Q: The target is the phosphohistidine phosphatase SixA from Hoeflea: MSPTQPTALRVFLVRHAHAVWAMPGVRDFDRPLDDRGREEATRLAATLTVNGFEPDLIFCSNARRCVETLAILFADGSGKSRVEQSDALYAAGYKAYLDVIGSVRDETVQSIMIIGHNPMIEETAHALFEHDATAYEEALGMGFPTAGLLIVDCPMKGDGAINGNARFVALLSPVDA

The starting design is a 63-residue minibinder: MRRVVAVIRRRVPRRRRYRFPRFEPAFIIRFRDDGRRYRAILYLASDPRDGYLDALFIIDEDD

Modelled complex:
């Protein structure tokens, strides 16, 4: 169930799908998804569809593996989601993720998605659950997998979203193919 | 013990038609409801020729 209050915000945190390993001559920034990753992302796209998970805004790291994950999740371009790409989600640590969440103040935005990287996604979740000592372990005790989706409900937008009072809703982890 | 919680069917446009020929497990879902912790398995099925994407949501009891 999505938050319906104008002050509330649902946050979808997605770790990019599986990428090729480091290779000579390929910058980390430019590593693409591998076949496993494309399969994972396709299953996640289908999962978003069957559950009706349609974020109002999408923030995506500019790293190739994040951009490719995004493209598979929202391939038809027919959704209403606005996409913002960000170098900071690749380069600037987990506080960039909190800054994105805290920047959302528009009462018409009920949900956002961030497509990014570990360890920043795990660190962001840790910060969001600061005042619920068991939520982090329940959510991420088994780790945050590639193409995983963490759903968090913040009762307030803006600074209230990032003050550590977020509610764990669900973690969706791909089954190994 | 396992219990079916939901069966979901969505009509999808041609560009989003996937091939999942049988209900195969796709995701493990951990969530809270009414103070209790749950683990569920999401299964997907789709034949791209019929325009539907189906999901089966099964609670996998941890007891």
């Amino acid at each position: 169930m999505s938050p319906t209050q104008p002050t509330a915000l649902r946050v979808f945190l997605v770790r990019h799908a599986h990428a090729v390993w480091a290779m000579p001559g390929v910058r980390d920034f430019d590593r693409p998804l591998d076949d496993r990753g494309r399969e994972e992302a396709t299953r996640l796209a289908a999962t978003l569809t069957v559950n009706g998970f349609e974020p109002d805004l999408i923030f995506c790291s500019n790293a190739r593996r994040c951009v490719e994950t995004l493209a598979i999740l929202f391939a038809d371009g027919s959704g209403k989601s606005r996409v913002e790409q960000s170098d900071a989600l690749y380069a600037a640590g987990y506080k960039a993720y909190l800054d994105v969440i805290g920047s959302v103040r528009d009462e018409t935005v009920q949900s956002i998605m961030i497509i990014g990287h570990n360890p920043m996604i795990e660190e962001t979740a840790h910060a969001l659950f600061e005042h619920d000592a068991t939520a982090y372990e329940e959510a991420l005790g088994m780790g945050f997998p590639t193409a995983g989706l963490l759903i968090v409900d913040c009762p307030m937008k803006g600074d209230g979203a990032i003050n550590g009072n977020a509610r764990f809703v669900a973690l969706l982890s791909p089954v190994d193919a | 013990m396992r219990r079916v919680v939901a069966v979901i069917r969505r009509r999808v446009p041609r560009r989003r038609r996937y091939r999942f020929p049988r209900f195969e497990p796709a995701f493990i879902i951990r969530f809270r409801d009414d103070g209790r912790r749950y683990r569920a398995i999401l299964y997907l099925a789709s034949d791209p020729r019929d325009g539907y994407l189906d999901a089966l949501f099964i609670i996998d009891e941890d007891d």

How does it sit on the target?

A: Nothing here comes from an assay; structures and binding effects alike are a model's predictions. The binder's second strand pairs with the target through backbone hydrogen bonds, from binder A26, I28 and R30 to target V175, S173 and L171. Binder F27 lies between that target strand and a helix, whose face around A46 and V50 is covered by binder Y18, F20, L44 and L53. Binder arginines form salt bridges with target D76, D132 and E138.

Q: Binder F20 rests on target R43 and A46, and binder L53 on A46, T49 and V50. Suppose F to N at position 20 and L to G at position 53 are introduced. What happens to binding?

A: It would probably weaken, so the starting design remains the baseline. Neither new residue keeps a steady contact, and binder R10 loses its packing on target T49 and V50. Uncovering the helix is the likely cost, though the two mutations cannot be separated.

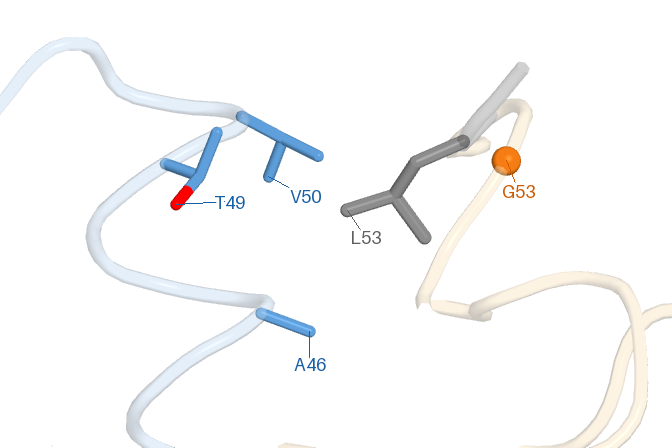
L53G beside target A46, T49 and V50, with the old side chain gray, the new one orange and target residues blue. The close-ups each come from a single predicted structure, whose polar contacts are dashed; a bond that most other predictions lack is treated as absent in the text.

Q: Binder I28 pairs with target S173 and touches V175. True or false: I to T at position 28 strengthens binding.

A: False; predicted binding is essentially unchanged, and the baseline stays. Threonine loses V175 but keeps the backbone hydrogen bond, which seems to matter more than the side chain.

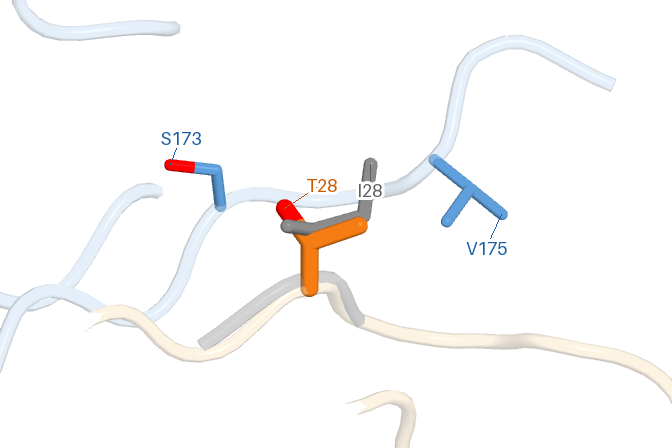
I28T with target S173 and V175.

Q: Binder R15, in a loop, only grazes target D76. Does R to M at position 15 weaken the interaction?

A: Yes, the prediction is far weaker, with no reliable placement of the binder, and the mutant is dropped. So faint a contact does not explain this, although losing a positive charge near an aspartate might contribute.

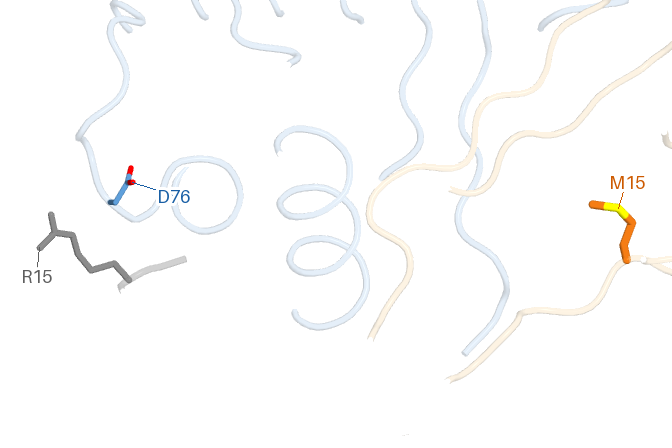
R15M, superimposed on the baseline's pose, near target D76.

Q: Binder F27 nestles among target R43, L44, T47, L172, S173 and P174, while binder L53 covers A46, T49 and V50. Would F to W at position 27, with L to E at position 53, make the binder bind any differently?

A: Yes, far more weakly by prediction, so both are discarded. The model cannot settle on a bound arrangement. Tryptophan may overfill the pocket, or glutamate may put a charge against a largely nonpolar patch; either could be responsible.

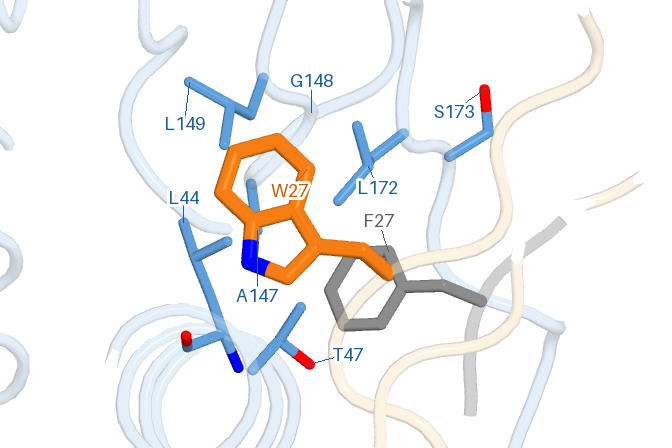
F27W, overlaid on the baseline's pose, among target L44, T47, L172 and S173.

Q: Binder L42 lies against target T47. What consequence does L to K at position 42 have?

A: Binding is predicted to become much weaker, with no trustworthy pose, and leucine stays. A long, positively charged side chain probably fits badly where the binder's sheet presses on the helix.

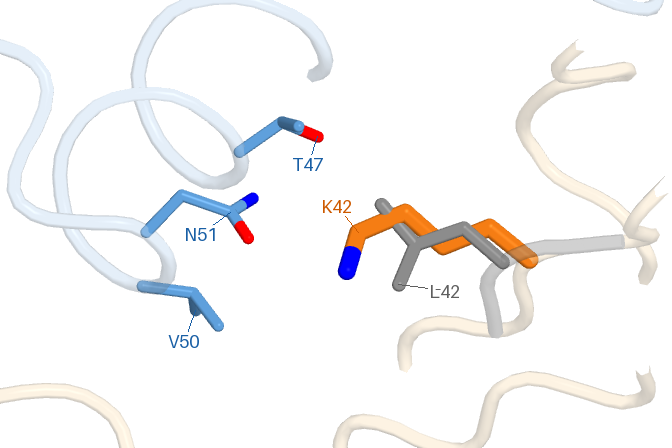
L42K facing target T47, V50 and N51.

Q: Binder D62, near the end of the chain, makes no lasting target contact. Following D to L at position 62, how does the binder compare with the baseline?

A: It is predicted to bind better and becomes the baseline. Leucine makes no steady contact either, though binder P25 now rests on target V175. The effect looks indirect, perhaps from removing a negative charge.

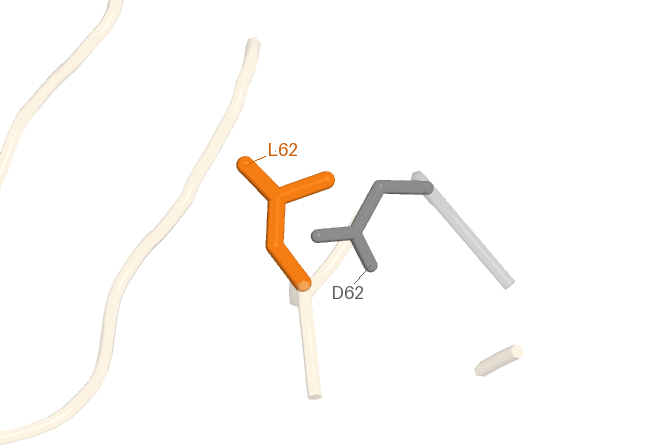
D62L, with the old binder overlaid on the new pose and no target residue close enough to draw.

Q: In this baseline, binder R16 hydrogen-bonds to target T49 and S78, and binder F57 brushes N51. Suppose R to T at position 16 and F to N at position 57 are introduced. What happens?

A: Binding would probably weaken greatly, so neither is kept. Both positions lose touch with the target, and binder R10, L44 and L53 lose some packing on the helix. Threonine is plausibly too short to replace arginine's hydrogen bonds, but the mutations come as a pair.

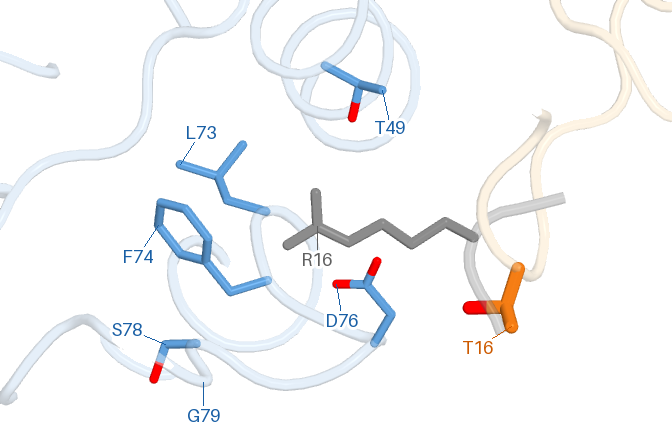
R16T near target T49, D76 and S78.

Q: True or false: F to S at position 57 alone, replacing the ring that brushes target N51, strengthens binding.

A: False; computed binding is about the same, and the baseline holds. Serine makes no steady contact, while binder R10 now hydrogen-bonds to N51 and binder V12 meets T49 and V50. The ring appears dispensable, which points toward R16T as the previous mutant's problem without proving it.

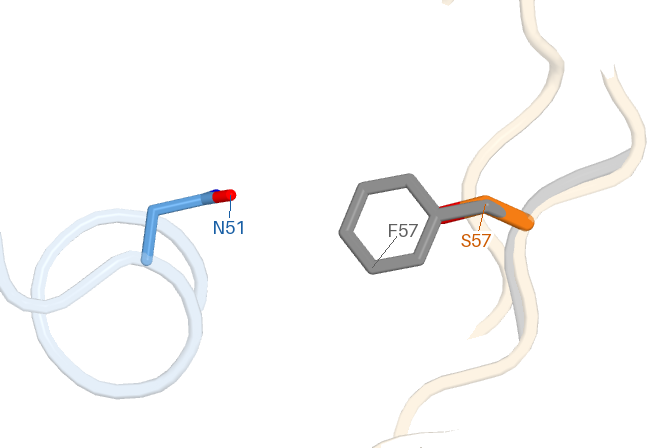
F57S beside target N51.

Q: Binder R30 pairs with target L171 through its backbone. Does R to A at position 30 weaken the interaction?

A: No, the modelled interaction is essentially unaffected, and the mutation is not adopted. Alanine keeps the same hydrogen bond, so the strand pairing apparently does not need the long side chain.

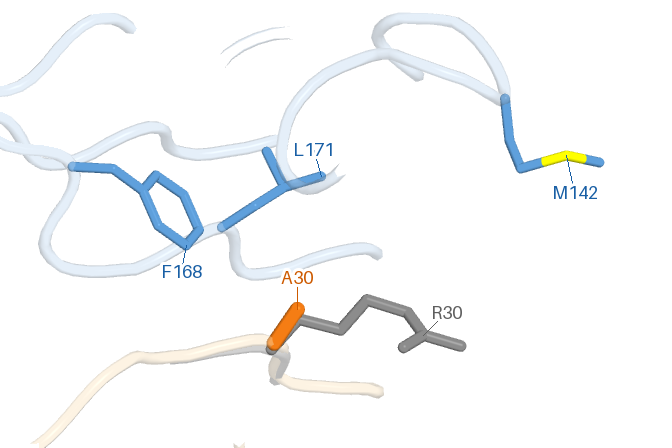
R30A with target M142, F168 and L171.

Q: Binder I29 sits against target L172. Would I to L at position 29 make the binder bind any differently?

A: Yes, more weakly in the prediction, so isoleucine remains. Leucine still touches L172, and the contacts offer no explanation. Isoleucine branches close to the backbone, a shape that generally favors strands and may help here.

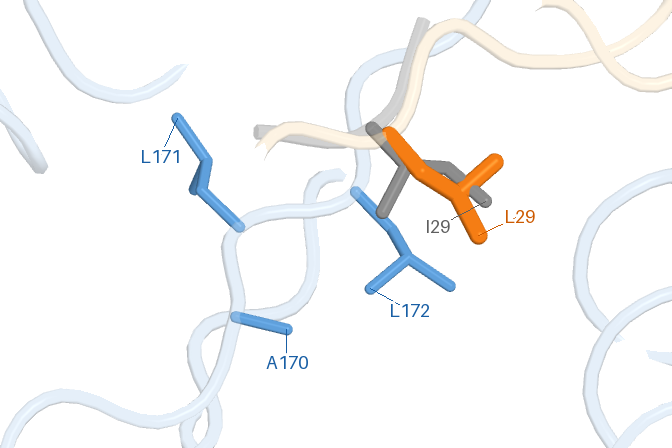
I29L alongside target A170, L171 and L172.

Q: Binder I28 contacts target S173 and V175, and binder R37 forms a salt bridge with target E138. What consequence does I to V at position 28 have, together with R to I at position 37?

A: Predicted binding becomes weaker, and the pair is set aside. Valine keeps the backbone bond but loses V175, as threonine did. Binder I37 touches target A135 and F168 instead of E138, which also loses its salt bridge to binder R32. Those lost charge pairs are the likelier cause, though R37I is not tried alone.

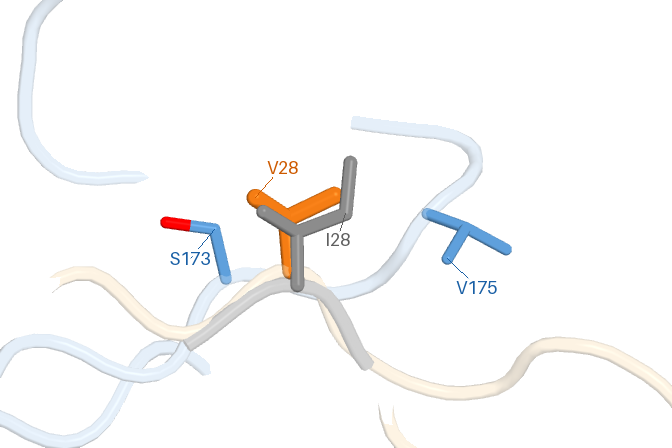
I28V next to target S173 and V175.

Q: Neither binder A6 nor D60 has a steady target contact. Following A to R at position 6 and D to T at position 60, how does the binder compare with the baseline?

A: It is expected to bind better, and both mutations join D62L in the new baseline. Neither new residue engages the target. Elsewhere, binder V12 gains contact with target V50, A26 with R43, and R16 with the backbone of I72, while R10 loses some packing. A more positive charge or a subtle shift in the fold might be responsible, but neither mutation can be credited alone.

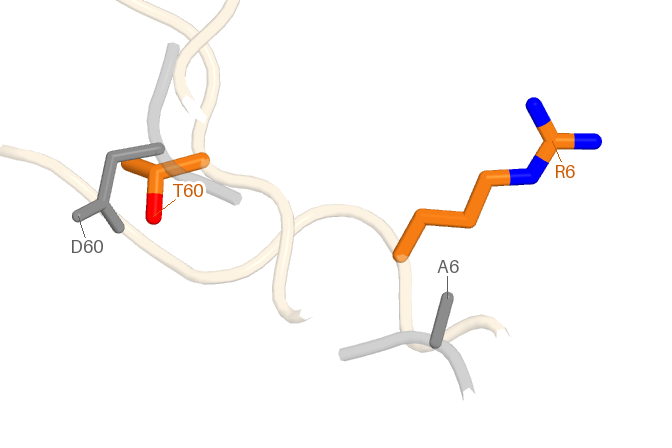
A6R and D60T, with the old binder overlaid on the new pose and no target residue within drawing range.

Q: Binder A26 now touches target R43 and pairs with V175. Suppose A to V at position 26 is introduced. What happens?

A: Probably little change at all, so alanine stays. Valine preserves both contacts, suggesting that there is room for its extra bulk but little to gain from it.

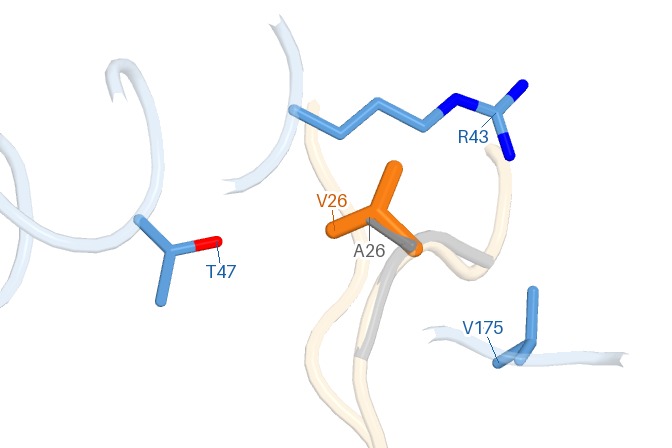
A26V with target R43, T47 and V175.

Q: Binder F27 still fills the pocket between target R43, L44 and T47 and target L172 to P174. True or false: F to H at position 27 strengthens binding.

A: False; binding is predicted to be essentially unchanged, and the baseline stands. Histidine touches the same residues and adds a hydrogen bond to T47. That bond may compensate for burying a smaller, more polar ring.

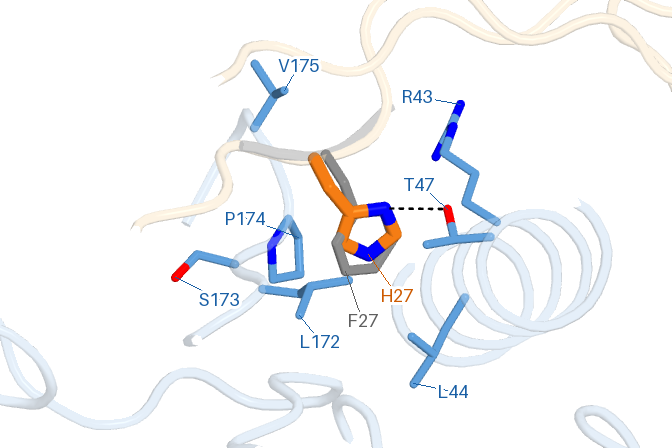
F27H among target R43, L44, T47, L172, S173 and P174.

Q: Binder P25 rests on target V175, and binder F57 now packs against N51. Does P to S at position 25, with F to K at position 57, weaken the interaction?

A: Yes, it is predicted to weaken greatly, and both are rejected. Serine still touches V175 and lysine hydrogen-bonds to N51, but binder R10 loses its bond to the backbone of target V50. This hardly explains so large a drop. Losing proline's rigidity or adding a positive charge beside the helix could each contribute.

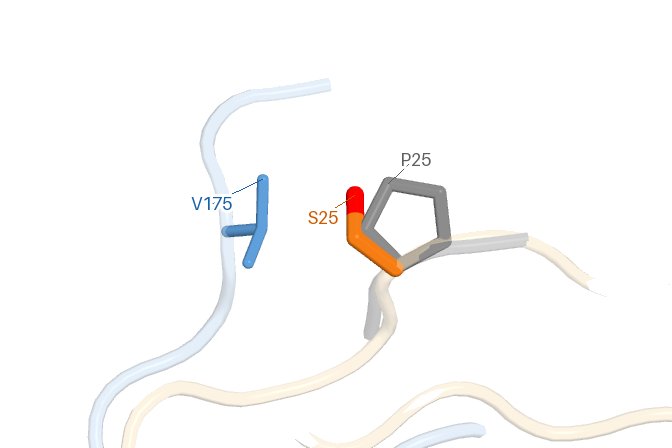
P25S against target V175.

Q: Binder I28 meets target S173 and V175, and binder F57 meets N51. Would I to M at position 28, with F to W at position 57, make the binder bind any differently?

A: No, essentially no differently by prediction, so the baseline is retained. Methionine keeps only the backbone bond. Tryptophan touches target V50 and N51 and hydrogen-bonds to the latter. Both positions seem able to accept these changes, unless a gain and a loss cancel.

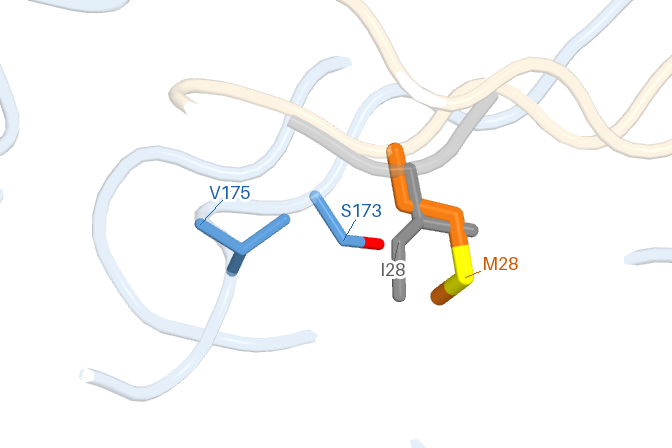
I28M near target S173 and V175.

Q: Binder L42 now touches target V50 as well as T47. What consequence does L to E at position 42 have?

A: Hardly any; modelled binding is comparable, and leucine is kept. Glutamate still lies against T47 and hydrogen-bonds to T47 and N51, perhaps offsetting the lost V50 contact. Given lysine's result in an earlier baseline, the site seems to accept a polar group that suits these partners.

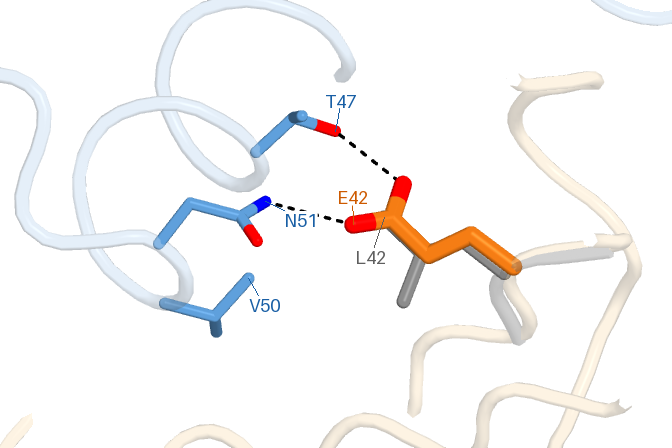
L42E opposite target T47, V50 and N51.

Q: Binder Y18 covers target T42 and A46, while binder L42 covers T47 and V50. Following Y to L at position 18 and L to I at position 42, how does the binder compare with the baseline?

A: It is predicted to bind worse, so neither is carried forward. L18 only skims target T42 and A46, and I42 only skims T47 and N51. Both are hydrophobic, but their shapes apparently fit the helix less closely; the share of each is unknown.

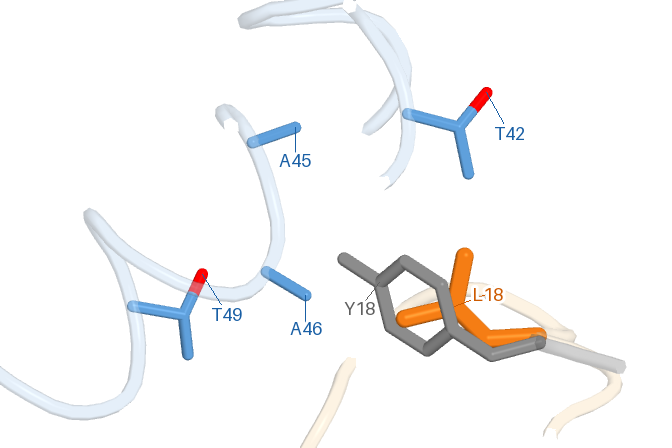
Y18L over target T42, A45, A46 and T49.

Q: Suppose L to S at position 42 is introduced, replacing the leucine on target T47 and V50. What happens?

A: Binding would probably weaken, leaving the baseline in place. Serine holds no steady contact, and binder F57 loses target N51. Serine is likely too short either to pack like leucine or to hydrogen-bond like glutamate.

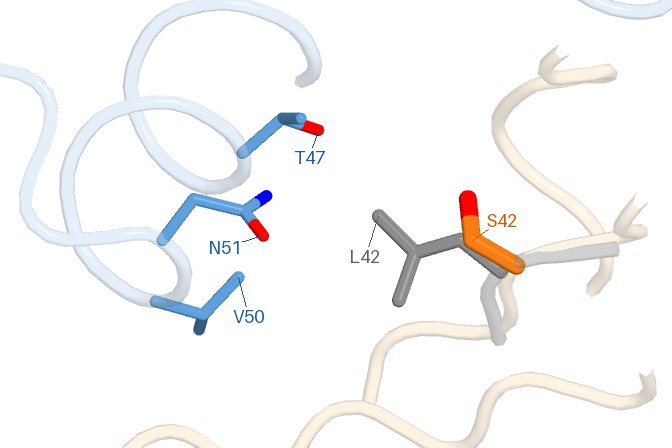
L42S across from target T47, V50 and N51.

Q: Which design is best overall?

A: The one carrying A6R, D60T and D62L: MRRVVRVIRRRVPRRRRYRFPRFEPAFIIRFRDDGRRYRAILYLASDPRDGYLDALFIITELD

It is predicted to bind far better than the start, with a confidently modelled interface, although none of its mutated residues steadily touches the target.

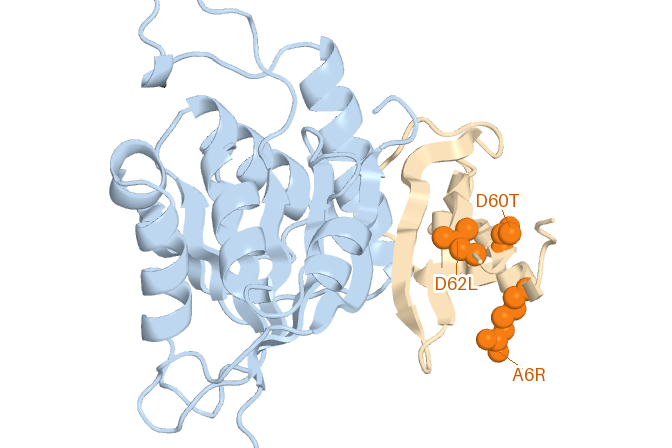
The final complex, with the target pale blue, the binder pale orange and the side chains that differ from the start as orange spheres.

Q: What does this target want from a binder?

A: The predictions favor a strand paired with target V169 to V175. Side chains can vary at binder positions 26, 28 and 30, but position 29 prefers isoleucine to leucine. Position 27 suits a single ring, phenylalanine or histidine.

They also favor close cover of the target helix by binder Y18, F20 and L53, though that evidence comes from paired mutations. Position 42 needs a side chain that fits against target T47, such as leucine or glutamate, rather than serine or lysine.

Around the edge, the predictions support keeping binder R15 near target D76 and, less certainly, R16 beside it, R37 at target E138 and P25 at V175. They warn against uncovering the helix or stripping out those arginines. Away from the interface, they favor replacing aspartates in the binder's tail, for reasons the contacts leave open.